The target is the RAMA domain of the DNA methyltransferase CcrM from Brucella abortus biovar 1.

Target sequence: LGKAELTVMTGKRAEPRVAFTSVMEAGLLRPGTVLCDERRRFAAIVRADGTLTANGEAGSIHRIGARVQGFDACNGWTFWHFEENGVLKPIDALRKIIREQMA

Starting minibinder: MSEEEKELEEIYALFDQIEDPTFDALMDIMARNGPGAVSIEDVPEEYREPFRRLRDFLKRRRERR

The predicted pose of the binder on its target:
């Protein structure tokens, strides 16, 4: 393999993607866990397949977050919160743990 | 999953690569207040493409109402 050929094969690397299923596979959230928003107005249940369920509908953290609010879009990483020692934290904190382990 | 839902999930995947609290706040503003609520000029240049895609998606969705 030549130097130019190797460069083409490796390409540009994007920042590592952390899917919600990666959080679950790391054991940071378990199926059956209840997530809520910062003000505890909405709730959803974590499913084993990495989706959330609320009001009889299942989907991604983003889709379900948008659905419960009646919005067209939602950033589920900042919208959904988990409780740790009585404190609500956005699930984005769990994604940051995974990224630190990957670094 | 519908074609529209697939497009939105692709847009979300682009946002999942970005770890910036300011970017999350801008996304929330656009999602809540509509496609014109955030000027693309206010978005850091490196992240403008995902925001443009979200804006265009939301415009199309509103036109269907």
């Amino acid at each position: 393999l030549g130097k130019a050929e190797l460069t083409v094969m490796t390409g540009k690397r994007a920042e590592p993607r952390v899917a919600f299923t990666s959080v679950m596979e790391a054991g940071l959230l378990r199926p059956g866990t209840v997530l809520c928003d910062e003000r505890r107005r909405f709730a959803a249940i974590v499913r084993a397949d990495g989706t959330l369920t609320a009001n009889g509908e299942a989907g991604s953290i983003h889709r379900i977050g948008a659905r419960v609010q009646g919005f067209d879009a939602c950033n589920g990483w900042t919208f959904w919160h988990f409780e740790e020692n009585g404190v609500l934290k956005p699930i984005d904190a769990l994604r940051k743990i995974i990224r630190e382990q990957m670094a | 999953m519908s074609e529209e839902e697939k497009e939105l999930e692709e847009i979300y995947a682009l946002f999942d690569q970005i770890e910036d609290p300011t970017f999350d706040a801008l996304m929330d503003i656009m999602a809540r207040n509509g496609p014109g609520a955030v000027s693309i000029e206010d978005v850091p240049e490196e992240y403008r493409e995902p925001f443009r895609r979200l804006r265009d998606f939301l415009k199309r969705r509103r036109e269907r109402r």

Every structure and outcome described here reflects how a prediction model sees the interface, and none comes from an experiment.

The first step is Glu10→Arg, a charge reversal in helix 1 of the binder. The starting design has no reliable placement on the target, so Glu10 has no assignable contacts. The variant comes out behind in the prediction and is dropped. Its placement is also uncertain, leaving the loss unexplained.

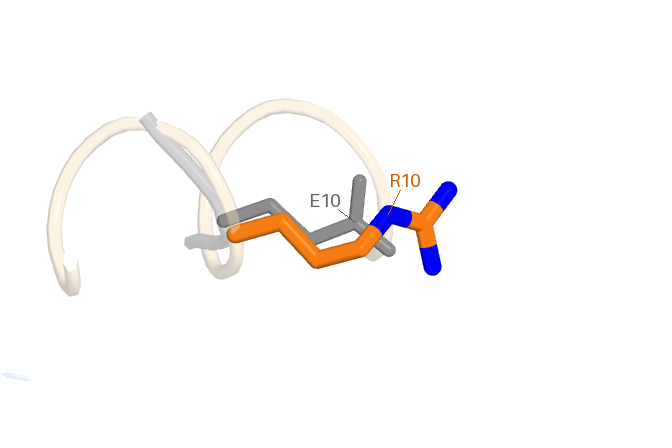
Glu10→Arg, with the old binder overlaid on the new pose, the old side chain gray and the new one orange; target residues, otherwise blue, are too distant to be drawn. The close-ups each come from a single predicted structure, whose polar contacts are dashed; the text counts only contacts that most of the models share.

The next step pairs Ile18→Trp, in the loop after helix 1, with Ala31→Thr in helix 2. Neither original residue has a defined partner. The prediction is essentially unchanged, and the start remains the running best. Thr31 rests against target Ala73 and Cys74 without evident benefit, while Trp18 finds no lasting contact.

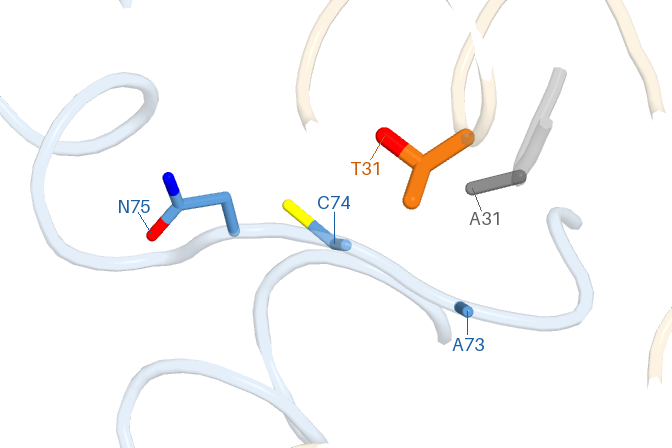
Ala31→Thr beside target Ala73, Cys74 and Asn75.

Asp24→Gln and Met27→Ile both alter helix 2, again at positions without assignable contacts. Together they are predicted to be harmful and are discarded. The variant cannot be placed reliably, so no contact accounts for the result.

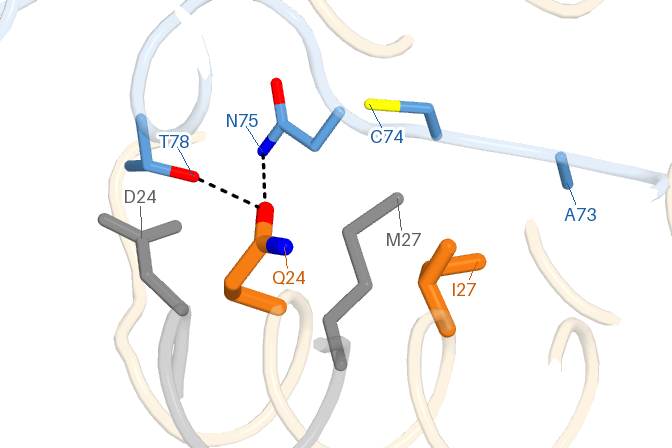
Asp24→Gln and Met27→Ile with target Ala73, Cys74, Asn75 and Thr78.

Glu3→Pro, early in helix 1, is then combined with Met27→Thr, still on the unplaced starting design. The result is a predicted gain, and this becomes the running best. Thr27 hydrogen-bonds to target Asn75, whereas Pro3 makes no consistent contact. A small polar side chain may help locate helix 2 against this target loop, although the two replacements are not tested separately.

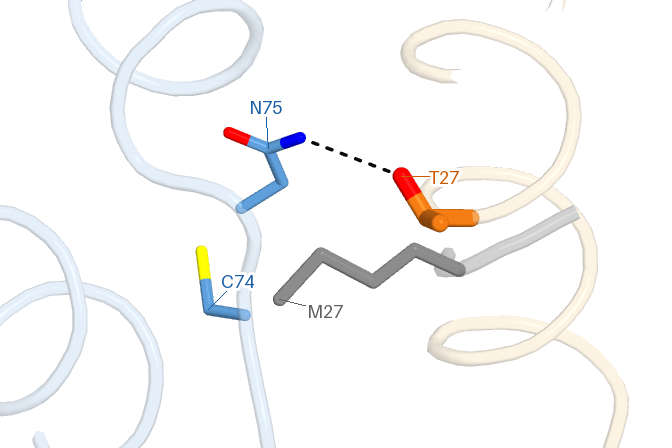
Met27→Thr beside target Cys74 and Asn75.

Asp16→Asn changes a helix 1 residue that hydrogen-bonds to target His62 and Trp77 and, through its backbone, to target Arg95. A large predicted loss follows, and Asp16 stays. With asparagine the binder no longer has a dependable pose. Since the two side chains are similar in size, the site probably needs the carboxylate, with its negative charge and two acceptor oxygens.

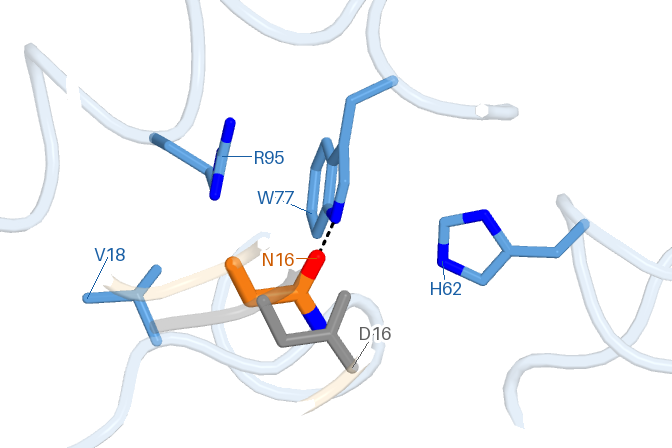
Asp16→Asn among target Val18, His62, Trp77 and Arg95.

Glu19→Ser in the loop accompanies Glu63→Ala in helix 3. Glu19 lies against target Val18, Arg95 and Arg99, forming a salt bridge with Arg99; Glu63 has no regular partner. The pair is predicted to weaken binding and is not kept. Ser19 hydrogen-bonds to target Asp92, and binder Asp16 gains a salt bridge to target Arg17, but binder Tyr12 loses its bond to the backbone of target Cys74. The new contacts plausibly fail to make up for glutamate's reach and charge.

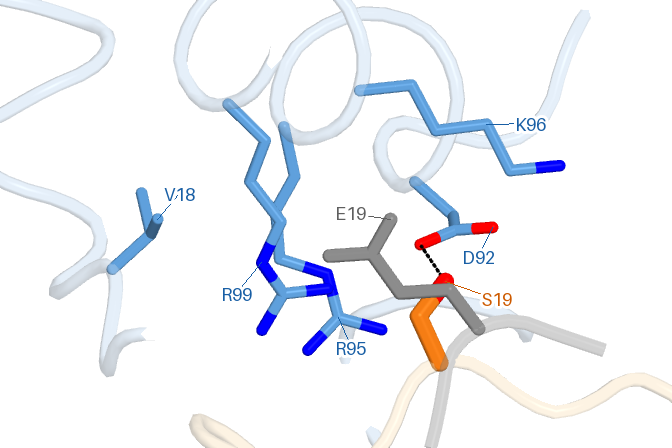
Glu19→Ser with target Val18, Asp92, Arg95, Lys96 and Arg99.

Asp28→Asn neutralizes a helix 2 residue that only grazes target Thr78. It comes out far ahead in the prediction and joins the running best. Asn28 sits against target Asn75 and hydrogen-bonds to that residue's backbone and to target Thr78. Binder Asp16 also gains a backbone-to-backbone bond with target Val18. The likely advantage is that an amide can donate hydrogen bonds as well as accept them, which a carboxylate cannot.

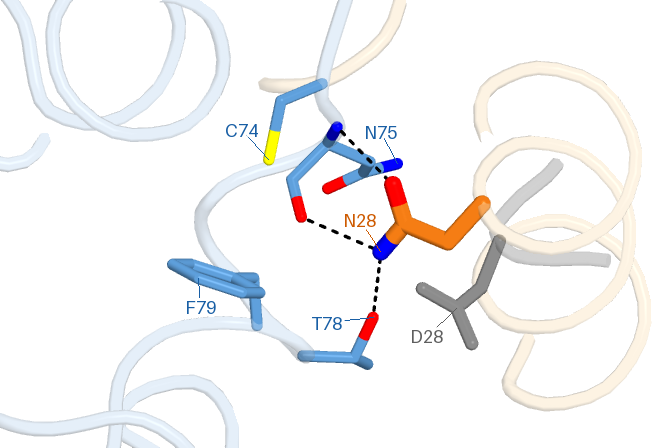
Asp28→Asn with target Cys74, Asn75, Thr78 and Phe79.

Glu19→Tyr and Asn28→Thr together alter the binder's salt bridge to target Arg99 and its links to target Asn75 and Thr78. The predicted loss is large, so neither is retained. Tyr19 contacts target Val18, Arg95 and Arg99 and bonds to the backbone of target Pro16 and Val18, but cannot form the salt bridge. Thr28 keeps only the bond to target Thr78, and binder Glu9 loses its salt bridge to target Arg63. Either the missing charge or the missing amide could be responsible.

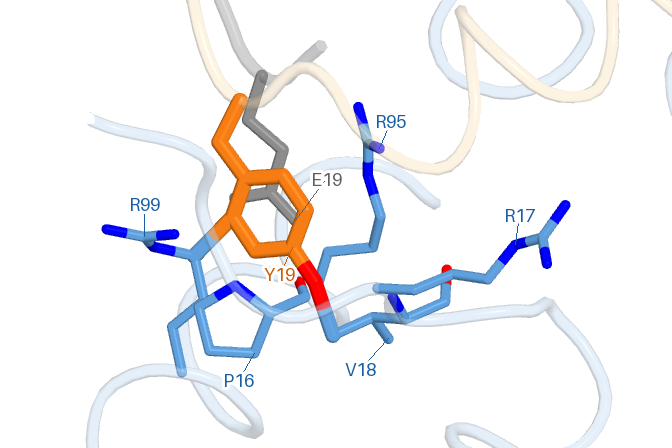
Glu19→Tyr with target Pro16, Arg17, Val18, Arg95 and Arg99.

In helix 3, Phe57→Asn replaces a ring that just brushes target Asp72. The replacement is predicted to be harmless, though it is not carried forward. Asn57 has no persistent target contact, and only packing shifts elsewhere, suggesting that this position contributes little to the interface.

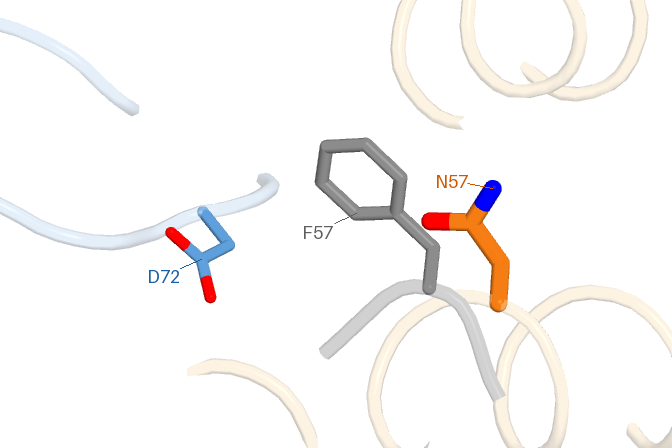
Phe57→Asn near target Asp72.

Ala31→Ile is next combined with Arg61→Lys in helix 3. Ala31 lightly touches target Phe71 and Ala73, while Arg61 lies against target Asp72 in a salt bridge. This design comes out behind in the prediction and is set aside. Ile31 packs more fully against the same two target residues, and Lys61 keeps the contact but loses the bridge. Binder residues 17 to 19 also give up contacts with target arginines, so the added bulk may shift the binder.

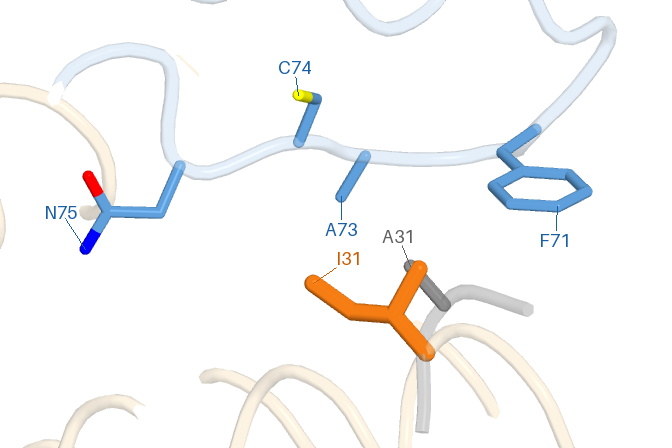
Ala31→Ile with target Phe71, Ala73, Cys74 and Asn75.

Asp16→Ile revisits the binder aspartate, which now pairs with target Arg17 and hydrogen-bonds to target Val18, His62 and Trp77. It is predicted to weaken binding greatly and is rejected. As with asparagine, no trustworthy pose remains. A hydrocarbon side chain offers neither charge nor acceptors, reinforcing the inference that the carboxylate anchors the interface.

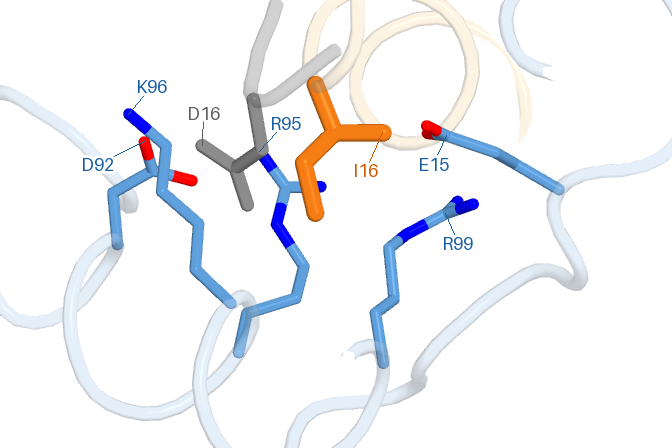
Asp16→Ile, with the old binder overlaid on the new pose, alongside target Glu15, Asp92, Arg95, Lys96 and Arg99.

Asp20→Tyr changes a loop residue in marginal contact with target Lys12. The variant falls far behind in the prediction, and the running best stands. Tyr20 finds no stable partner, while binder Glu9, Gln17 and Ile18 lose contacts with target Arg63, Arg17 and Arg95, respectively. Local contacts do not explain so large an effect; the aspartate may shape the binder's loop or complement the target's positive charge.

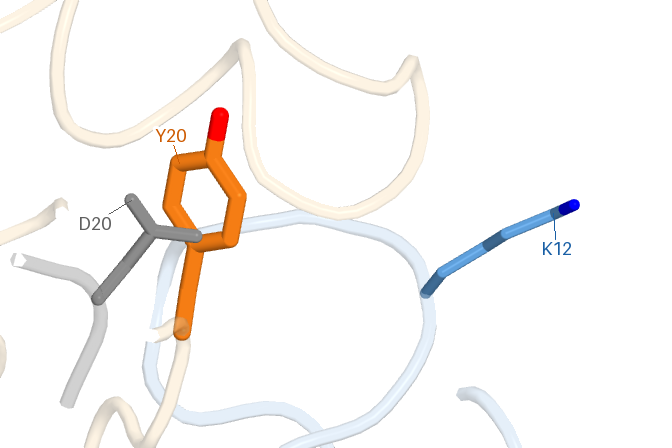
Asp20→Tyr near target Lys12.

Asp24→Gln returns, now with Glu46→Gln in helix 3. Asp24 contacts target Asn75 and Thr78 and forms a salt bridge with target Arg95, but lies close to the like-charged target Asp92. Glu46 only skims target Lys12 and Arg13. The pair is predicted to strengthen binding, and both enter the running best. Gln24 rests on target Thr78 and hydrogen-bonds to both Asp92 and Arg95, while Gln46 remains peripheral. Relief of charge repulsion is a plausible cause, though it is not isolated. The earlier loss alongside Met27→Ile suggests that any benefit depends on the surrounding sequence.

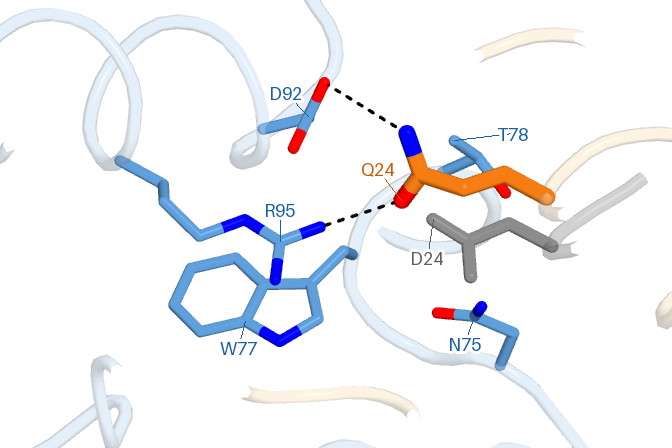
Asp24→Gln among target Asn75, Trp77, Thr78, Asp92 and Arg95.

Tyr12→Leu and Arg61→Asn affect helices 1 and 3. Tyr12 leans on target His62 and bonds to the backbone of target Cys74, and Arg61 pairs with target Asp72. The combination is predicted to be very harmful and is abandoned. The binder's placement becomes uncertain, perhaps because leucine lacks the ring and hydroxyl while asparagine lacks the length and charge. Their individual effects cannot be separated.

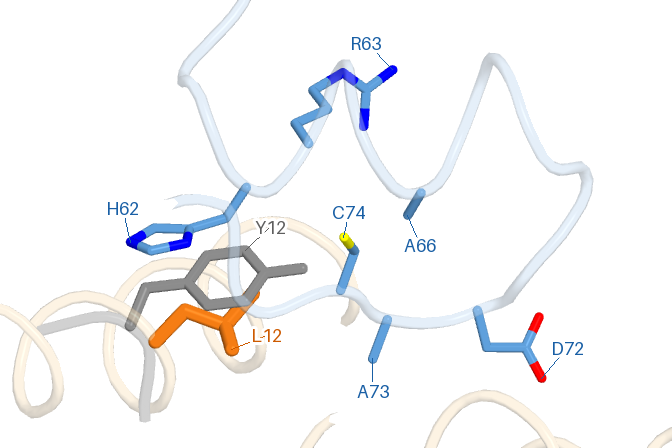
Tyr12→Leu with target His62, Arg63, Ala66, Asp72, Ala73 and Cys74.

Tyr47→Phe, at a helix 3 position with no sustained target contact, is paired with Arg61→Lys, again at the salt bridge to target Asp72. The prediction comes out about level, leaving the running best unchanged. Phe47 touches target Thr10, and Lys61 once more makes contact without a bridge. The bridge may therefore be dispensable, which would implicate Ile31 in the earlier loss, although new packing could be compensating here.

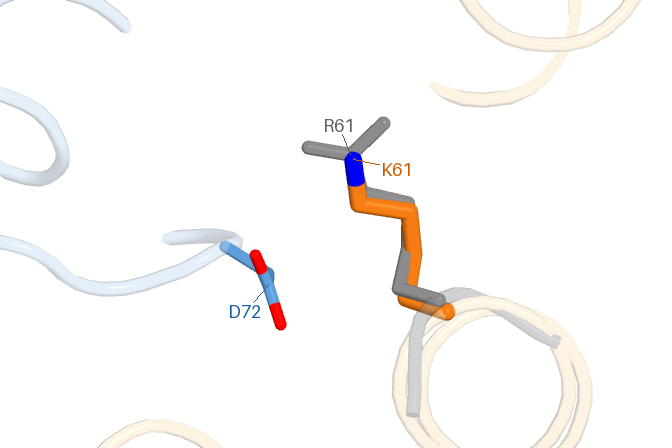
Arg61→Lys beside target Asp72.

The best design overall carries Glu3→Pro, Asp24→Gln, Met27→Thr, Asp28→Asn and Glu46→Gln. It comes out far ahead of the start in the prediction, with a confidently modelled interface.

Final sequence: MSPEEKELEEIYALFDQIEDPTFQALTNIMARNGPGAVSIEDVPEQYREPFRRLRDFLKRRRERR

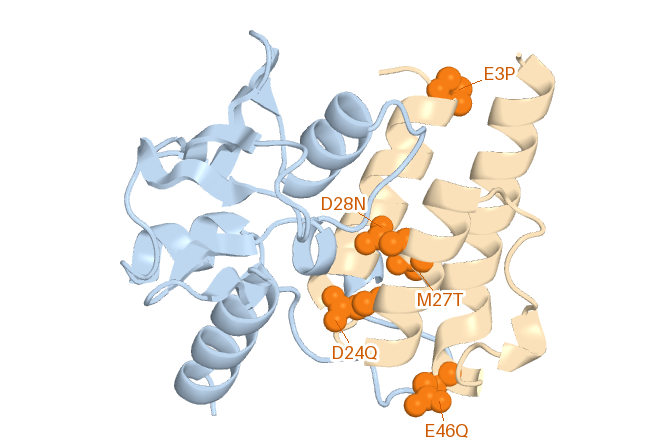
The final complex, with the target pale blue, the binder pale orange and the side chains that differ from the start shown as orange spheres.

The predictions favor a binder anchored by an aspartate at position 16, hydrogen-bonded to target His62 and Trp77. Around it, binder Tyr12 and Phe15 supply aromatic packing against target His62, and binder Gln17 contacts target Glu15, Arg17 and Arg99. Glutamates at binder positions 9 and 19 pair with target Arg63 and Arg99.

On helix 2, neutral polar side chains are favored. The clearest case is asparagine at 28, facing target Asn75 and Thr78. Glutamine at 24, between target Asp92 and Arg95, and threonine at 27 are supported only by paired replacements, and Thr27 is not among the final design's main contacts. Binder Arg32 meets target Phe71, while binder Arg61 and Arg65 pair with target Asp72, although lysine may serve at 61.

The predictions argue most directly against replacing binder Asp16, even with its amide, or putting tyrosine in place of Asp20. With less certainty, they also disfavor removing the charge at 19, adding bulk at 31, and shortening the side chains at 12 and 61 together.